Scientist: The target is a 2OG-Fe(II) oxygenase from Kordiimonas sp.

Target sequence: MSPRGDAPFLPHALIGSQAKPSTNLLKPYVDEGFLSADECAHLRALATAQAASKGRLAGGVQADAVRSVGATWLDDTDEPWLAAKFARALSQICANVFPFDIDGFDEGFQLLRYEGAAGKPGDFYDWHADIGRAGSTKRRKLSLVVQLSDPSAYEGGELTLNPGGSHMVAPKGEGTLIAFPSFVLHQVTPLEVGERVSLAAWAHGPAFR

Starting minibinder: MSDYIEVEILFLEDDGEEKPFYLVWPADDDHLIVIRTDERLEAYLAVNPDHPVKVSFLDPEEHDEFMAYIYEQIKNLLN

Colleague: All structures and binding effects here come from computation rather than measurement.

Scientist: Does changing the binder's methionine 1 to lysine and asparagine 76 to phenylalanine favour binding or disfavour it?

Colleague: Disfavours it, by prediction. Lys1 only grazes the target's Ala134, where Met1 packed. Phe76 still lies against the target's Gly164 and Gly165, but its ring cannot replace the asparagine's hydrogen bond to the Gly164 backbone. Either loss could matter.

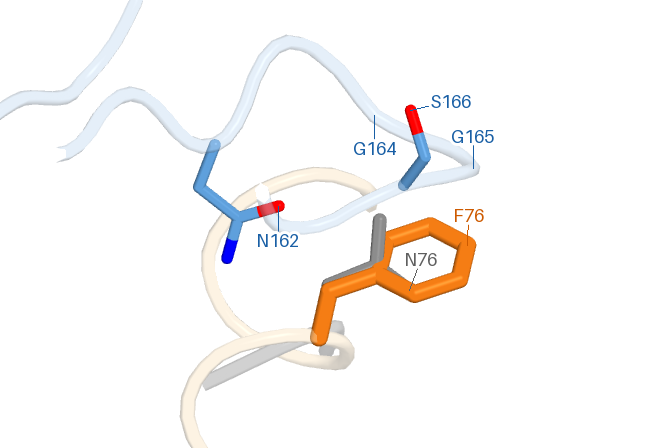
Asparagine 76 to phenylalanine near the target's Gly164 and Gly165, with the old side chain gray, the new one orange and target residues blue. Each close-up shows one of several predicted models, with close polar atoms joined by dashes; a bond that most other predictions lack is treated as absent in the text.

Scientist: Would leucine 32 to valine with glutamine 73 to serine be a gain or a loss?

Colleague: A large predicted loss. Val32 keeps the loop's backbone hydrogen bonds to the target's Ala129 and Ile131. In the binder's second helix, Gln73 reached the backbone of the target's Phe183 and Leu185. Serine, probably too short, loses both hydrogen bonds, making it the likelier culprit.

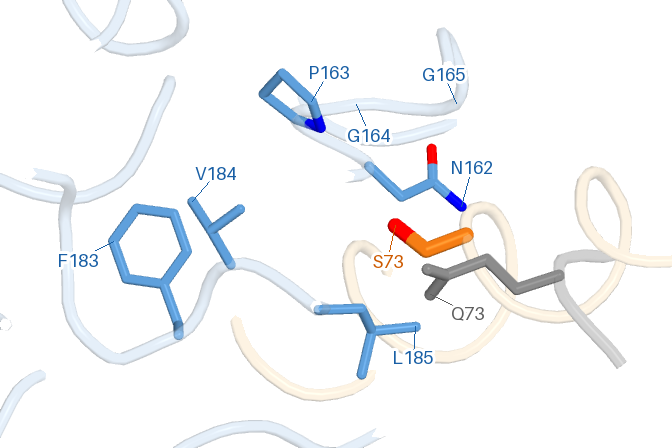
Glutamine 73 to serine, with the target's Asn162, Phe183, Val184 and Leu185.

Scientist: What is the net effect of alanine 43 to valine and glutamine 73 to methionine?

Colleague: A steep net loss in predicted binding, with no reliable pose. Ala43 only brushed the target's Ala65. Methionine has glutamine's reach without its hydrogen-bonding amide, so length alone may not suffice, though valine could also contribute.

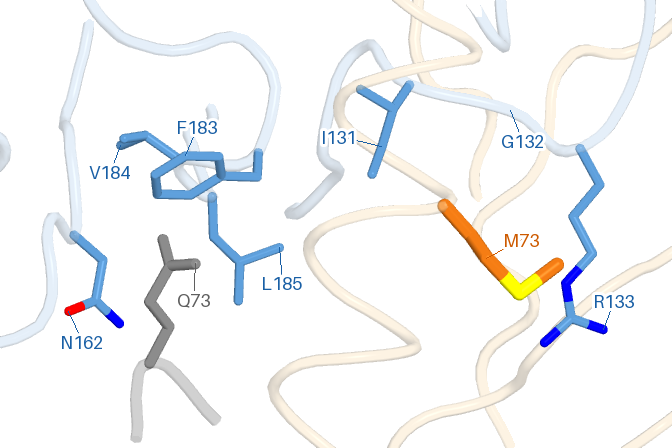
Glutamine 73 to methionine, overlaid on the earlier pose near the target's Phe183, Val184 and Leu185.

Scientist: Do leucine 32 to lysine and leucine 77 to phenylalanine favour binding?

Colleague: They strongly disfavour it in the prediction, and the binder's placement becomes uncertain. Leu32 packed against the target's Ala129, and Leu77 against its Trp127 and Leu185. Added charge or bulk might disrupt those nonpolar contacts.

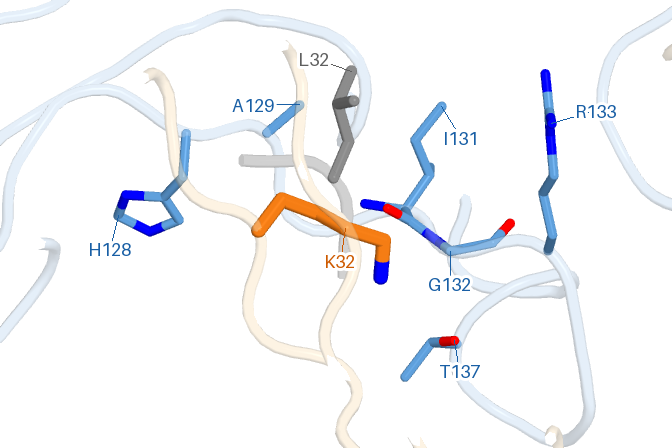
Leucine 32 to lysine, overlaid on the earlier pose near the target's Ala129 and Ile131.

Scientist: Would isoleucine 35 to tryptophan with tyrosine 69 to methionine be a gain or a loss?

Colleague: Neither one, as modelled, so the starting design stays. Trp35 keeps the strand's contact with the target's Val66 and adds its Ala65 and Asp126, hydrogen-bonding to the latter. Met69 meets the target's Phe183 as tyrosine did. But the binder shifts, and its Asp29 loses the target's Gly135 and Ser136, perhaps offsetting the additions.

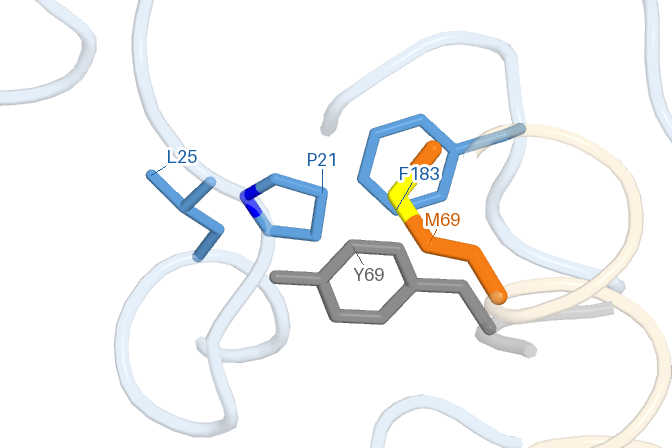
Tyrosine 69 to methionine, with the target's Pro21, Leu25 and Phe183.

Scientist: What is the net effect of tryptophan 25 to leucine and arginine 36 to tyrosine?

Colleague: A large computed loss, without a dependable pose. Arg36 had no lasting target contact, whereas Trp25, on the binder's second strand, covered the target's Ile131, Gly132 and Arg133. Leucine may be too small to replace that broad ring.

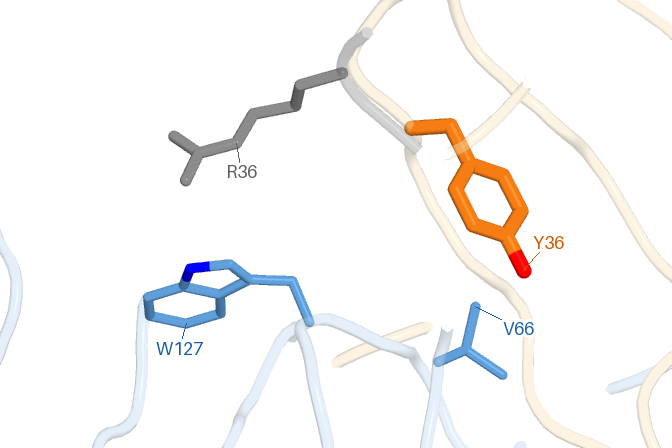
Arginine 36 to tyrosine, overlaid on the earlier pose near the target's Val66 and Trp127.

Scientist: Do aspartate 29 to glycine and phenylalanine 66 to tyrosine favour binding or disfavour it?

Colleague: Neither, the predictions suggest, and they are not kept. Gly29 gives up aspartate's hydrogen bonds to the target's Ser136, though its backbone bonds to the target's Thr137. Tyr66 preserves the packing against the target's Ile131, Phe183 and Phe208, and adds a backbone hydrogen bond with its Arg209. Both swaps may be harmless, or they may cancel.

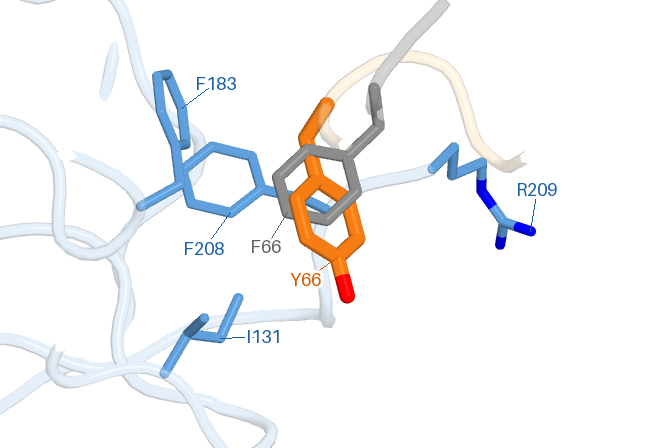
Phenylalanine 66 to tyrosine, with the target's Ile131, Phe183, Phe208 and Arg209.

Scientist: Would arginine 40 to lysine with asparagine 48 to histidine be a gain or a loss?

Colleague: A predicted gain, making this the best design so far. In the binder's first helix, Lys40 keeps the salt bridge to the target's Asp126 and trades a hydrogen bond to its Ala65 backbone for packing on its Val66. His48 hydrogen-bonds to the target's Asp64, where asparagine had no stable partner. Both suit this acidic patch, and the credit cannot be divided.

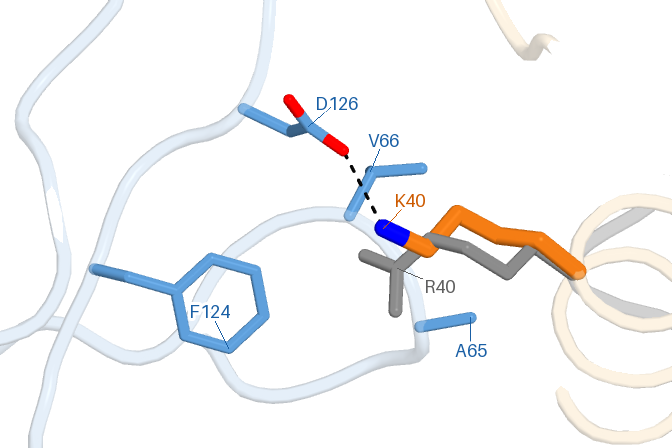
Arginine 40 to lysine, with the target's Ala65, Val66 and Asp126.

Scientist: Building on that, what is the net effect of tryptophan 25 to aspartate and lysine 40 to isoleucine?

Colleague: A heavy net loss is predicted. Asp25 forms a salt bridge with the target's Arg133, but the binder's Glu6 loses its own, and the ring's packing on the target's Gly132 disappears. Uncharged Ile40 cannot pair with the target's Asp126. One new charge pair apparently cannot repay all that.

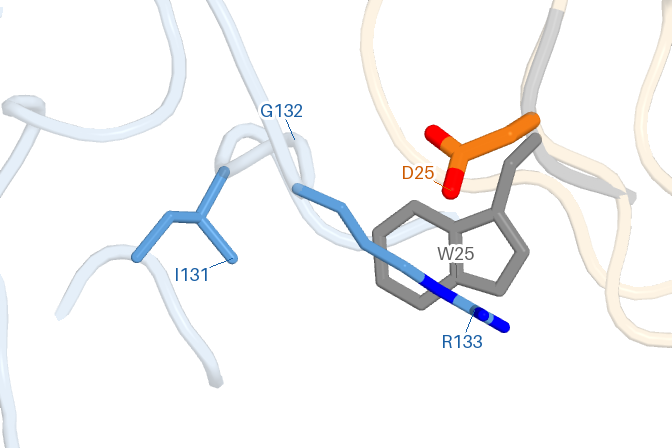
Tryptophan 25 to aspartate, with the target's Ile131, Gly132 and Arg133.

Scientist: Do glutamate 8 to aspartate and leucine 32 to arginine favour binding or disfavour it?

Colleague: They are expected to disfavour it sharply. Asp8 keeps the charge but seems too short for the salt bridge to the target's Arg133. Arg32 loses both the packing on the target's Ala129 and the backbone bond to its Ile131.

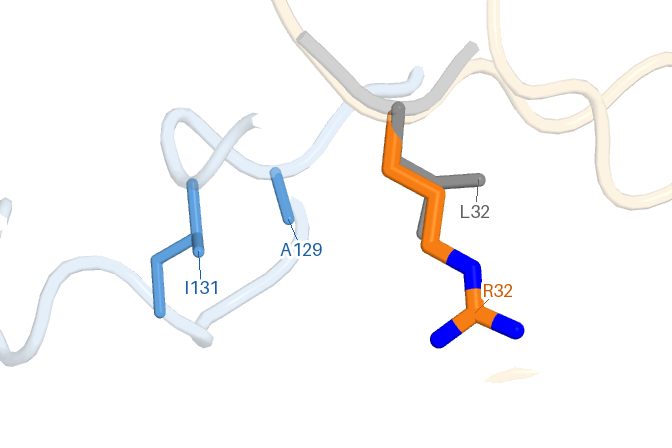
Leucine 32 to arginine, with the target's Ala129 and Ile131.

Scientist: Would glutamate 6 to glutamine with tyrosine 44 to arginine be a gain or a loss?

Colleague: A major computed loss, with no trustworthy pose. Glutamine removes a charge that paired with the target's Arg133, and arginine replaces a ring resting on its Asp64 and Val66. Either could be responsible.

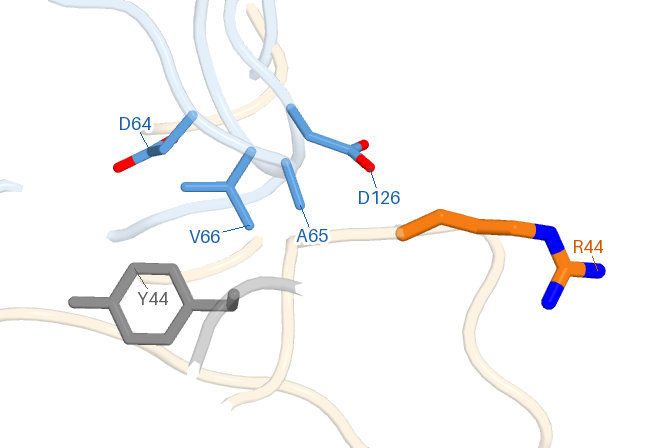
Tyrosine 44 to arginine, overlaid on the earlier pose near the target's Asp64, Val66 and Asp126.

Scientist: What is the net effect of leucine 32 to phenylalanine and isoleucine 74 to proline?

Colleague: Predicted binding falls a long way, and no clear pose emerges. Ile74 hardly touched the target's Leu185, but proline could distort the helix carrying the binder's Gln73. That prevents a verdict on phenylalanine beside the target's Ala129.

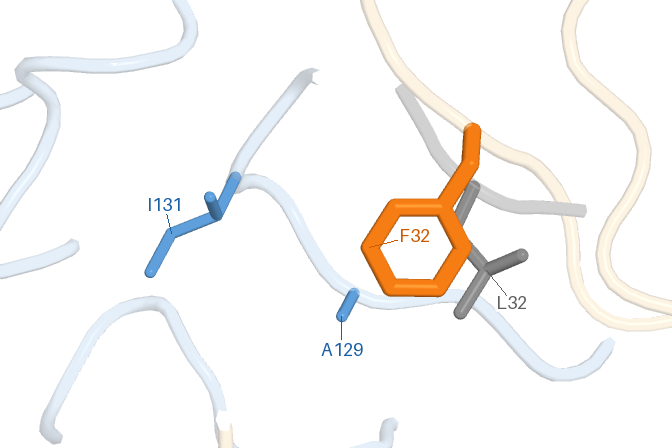
Leucine 32 to phenylalanine, with the target's Ala129 and Ile131.

Scientist: Do leucine 32 to methionine and asparagine 79 to serine favour binding or disfavour it?

Colleague: Neither, by prediction, so the best design so far stands. Flexible, nonpolar Met32 still packs on the target's Ala129 and keeps the backbone bond to its Ile131, though not the one to Ala129. Neither residue at the binder's tail engages the target steadily.

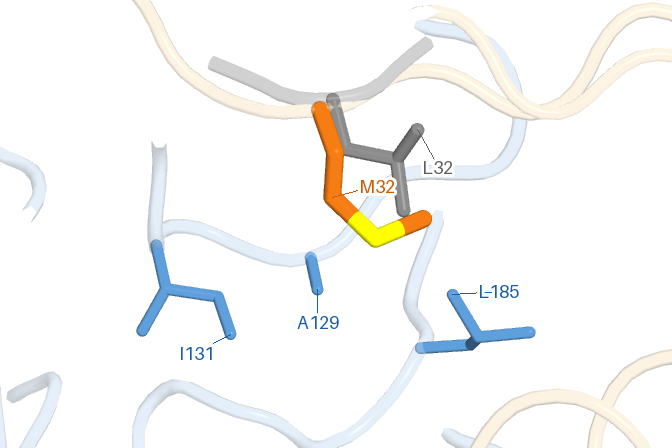
Leucine 32 to methionine, with the target's Ala129, Ile131 and Leu185.

Scientist: Would leucine 32 to aspartate with glutamine 73 to tyrosine be a gain or a loss?

Colleague: A severe predicted loss, leaving the pose unresolved. Aspartate puts charge where leucine packed on the target's Ala129, and tyrosine probably cannot reproduce glutamine's bonds to the backbone of the target's Phe183 and Leu185.

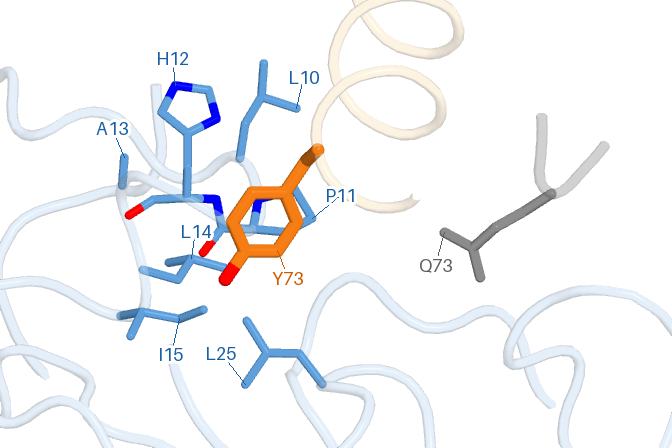
Glutamine 73 to tyrosine, overlaid on the earlier pose near the target's Leu10, Pro11 and Leu14.

Scientist: What is the net effect of tyrosine 44 to glycine and glutamate 65 to methionine?

Colleague: A large net loss as modelled, with no convincing placement. Glu65 had no persistent target contact. Glycine removes the ring against the target's Asp64 and Val66 and may loosen the binder's first helix, so it is the stronger suspect.

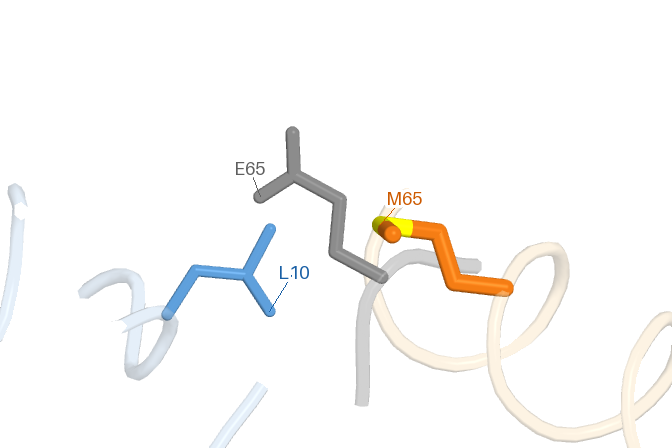
Glutamate 65 to methionine, overlaid on the earlier pose near the target's Leu10.

Scientist: Do arginine 36 to glutamine and tyrosine 69 to phenylalanine favour binding or disfavour it?

Colleague: They favour it in the prediction, and both are kept. Gln36 just brushes the target's Trp127. Tyr69 had been skimming the target's Phe183, whereas Phe69 packs against its Leu10, Pro11 and Leu14. Dropping the hydroxyl plausibly suits that nonpolar patch, though neither swap appears alone.

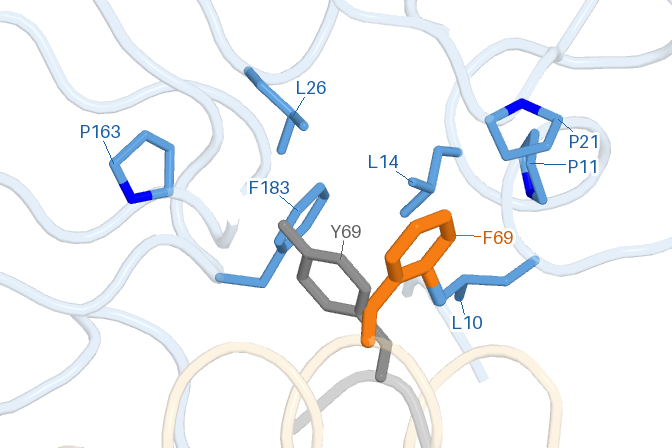
Tyrosine 69 to phenylalanine, with the target's Leu10, Pro11, Leu14 and Phe183.

Scientist: Which design is best overall?

Colleague: The one from that step, carrying Gln36, Lys40, His48 and Phe69. It has a confident modelled interface and is predicted to bind far better than the start.

Its sequence: MSDYIEVEILFLEDDGEEKPFYLVWPADDDHLIVIQTDEKLEAYLAVHPDHPVKVSFLDPEEHDEFMAFIYEQIKNLLN

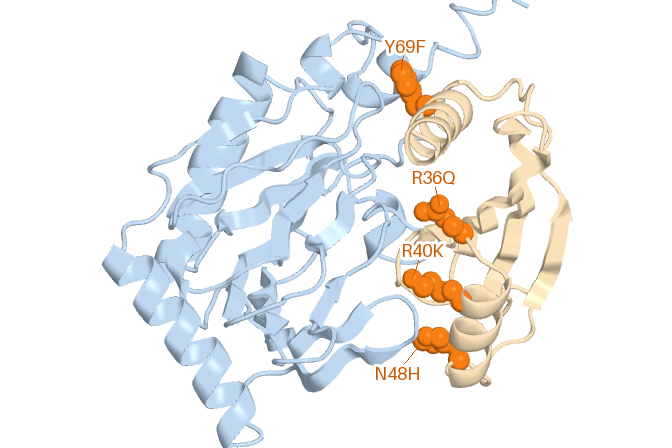
The final complex, with the target pale blue, the binder pale orange and side chains changed from the start as orange spheres.

Scientist: What does this target want from a binder?

Colleague: With every swap paired, individual preferences are inferences. The predictions favour backbone pairing from the binder's Leu32 and Val34 to the target's stretch from Trp127 to Ile131, with leucine or methionine at 32. Around the target's Arg133, they favour the binder's Trp25 and glutamates at 6 and 8. Facing the target's Asp64, Val66 and Asp126, they favour a positive charge at binder position 40, a ring at 44 and a hydrogen-bonding histidine at 48.

On the binder's second helix, they favour an aromatic at 66 against the target's Phe183 and Phe208, phenylalanine at 69 against its Leu10, Pro11 and Leu14, and glutamine at 73 to bond with its backbone. They argue against replacing that glutamine, putting charge at 32, shrinking Trp25, breaking the salt bridges, or introducing proline or glycine into the binder's helices.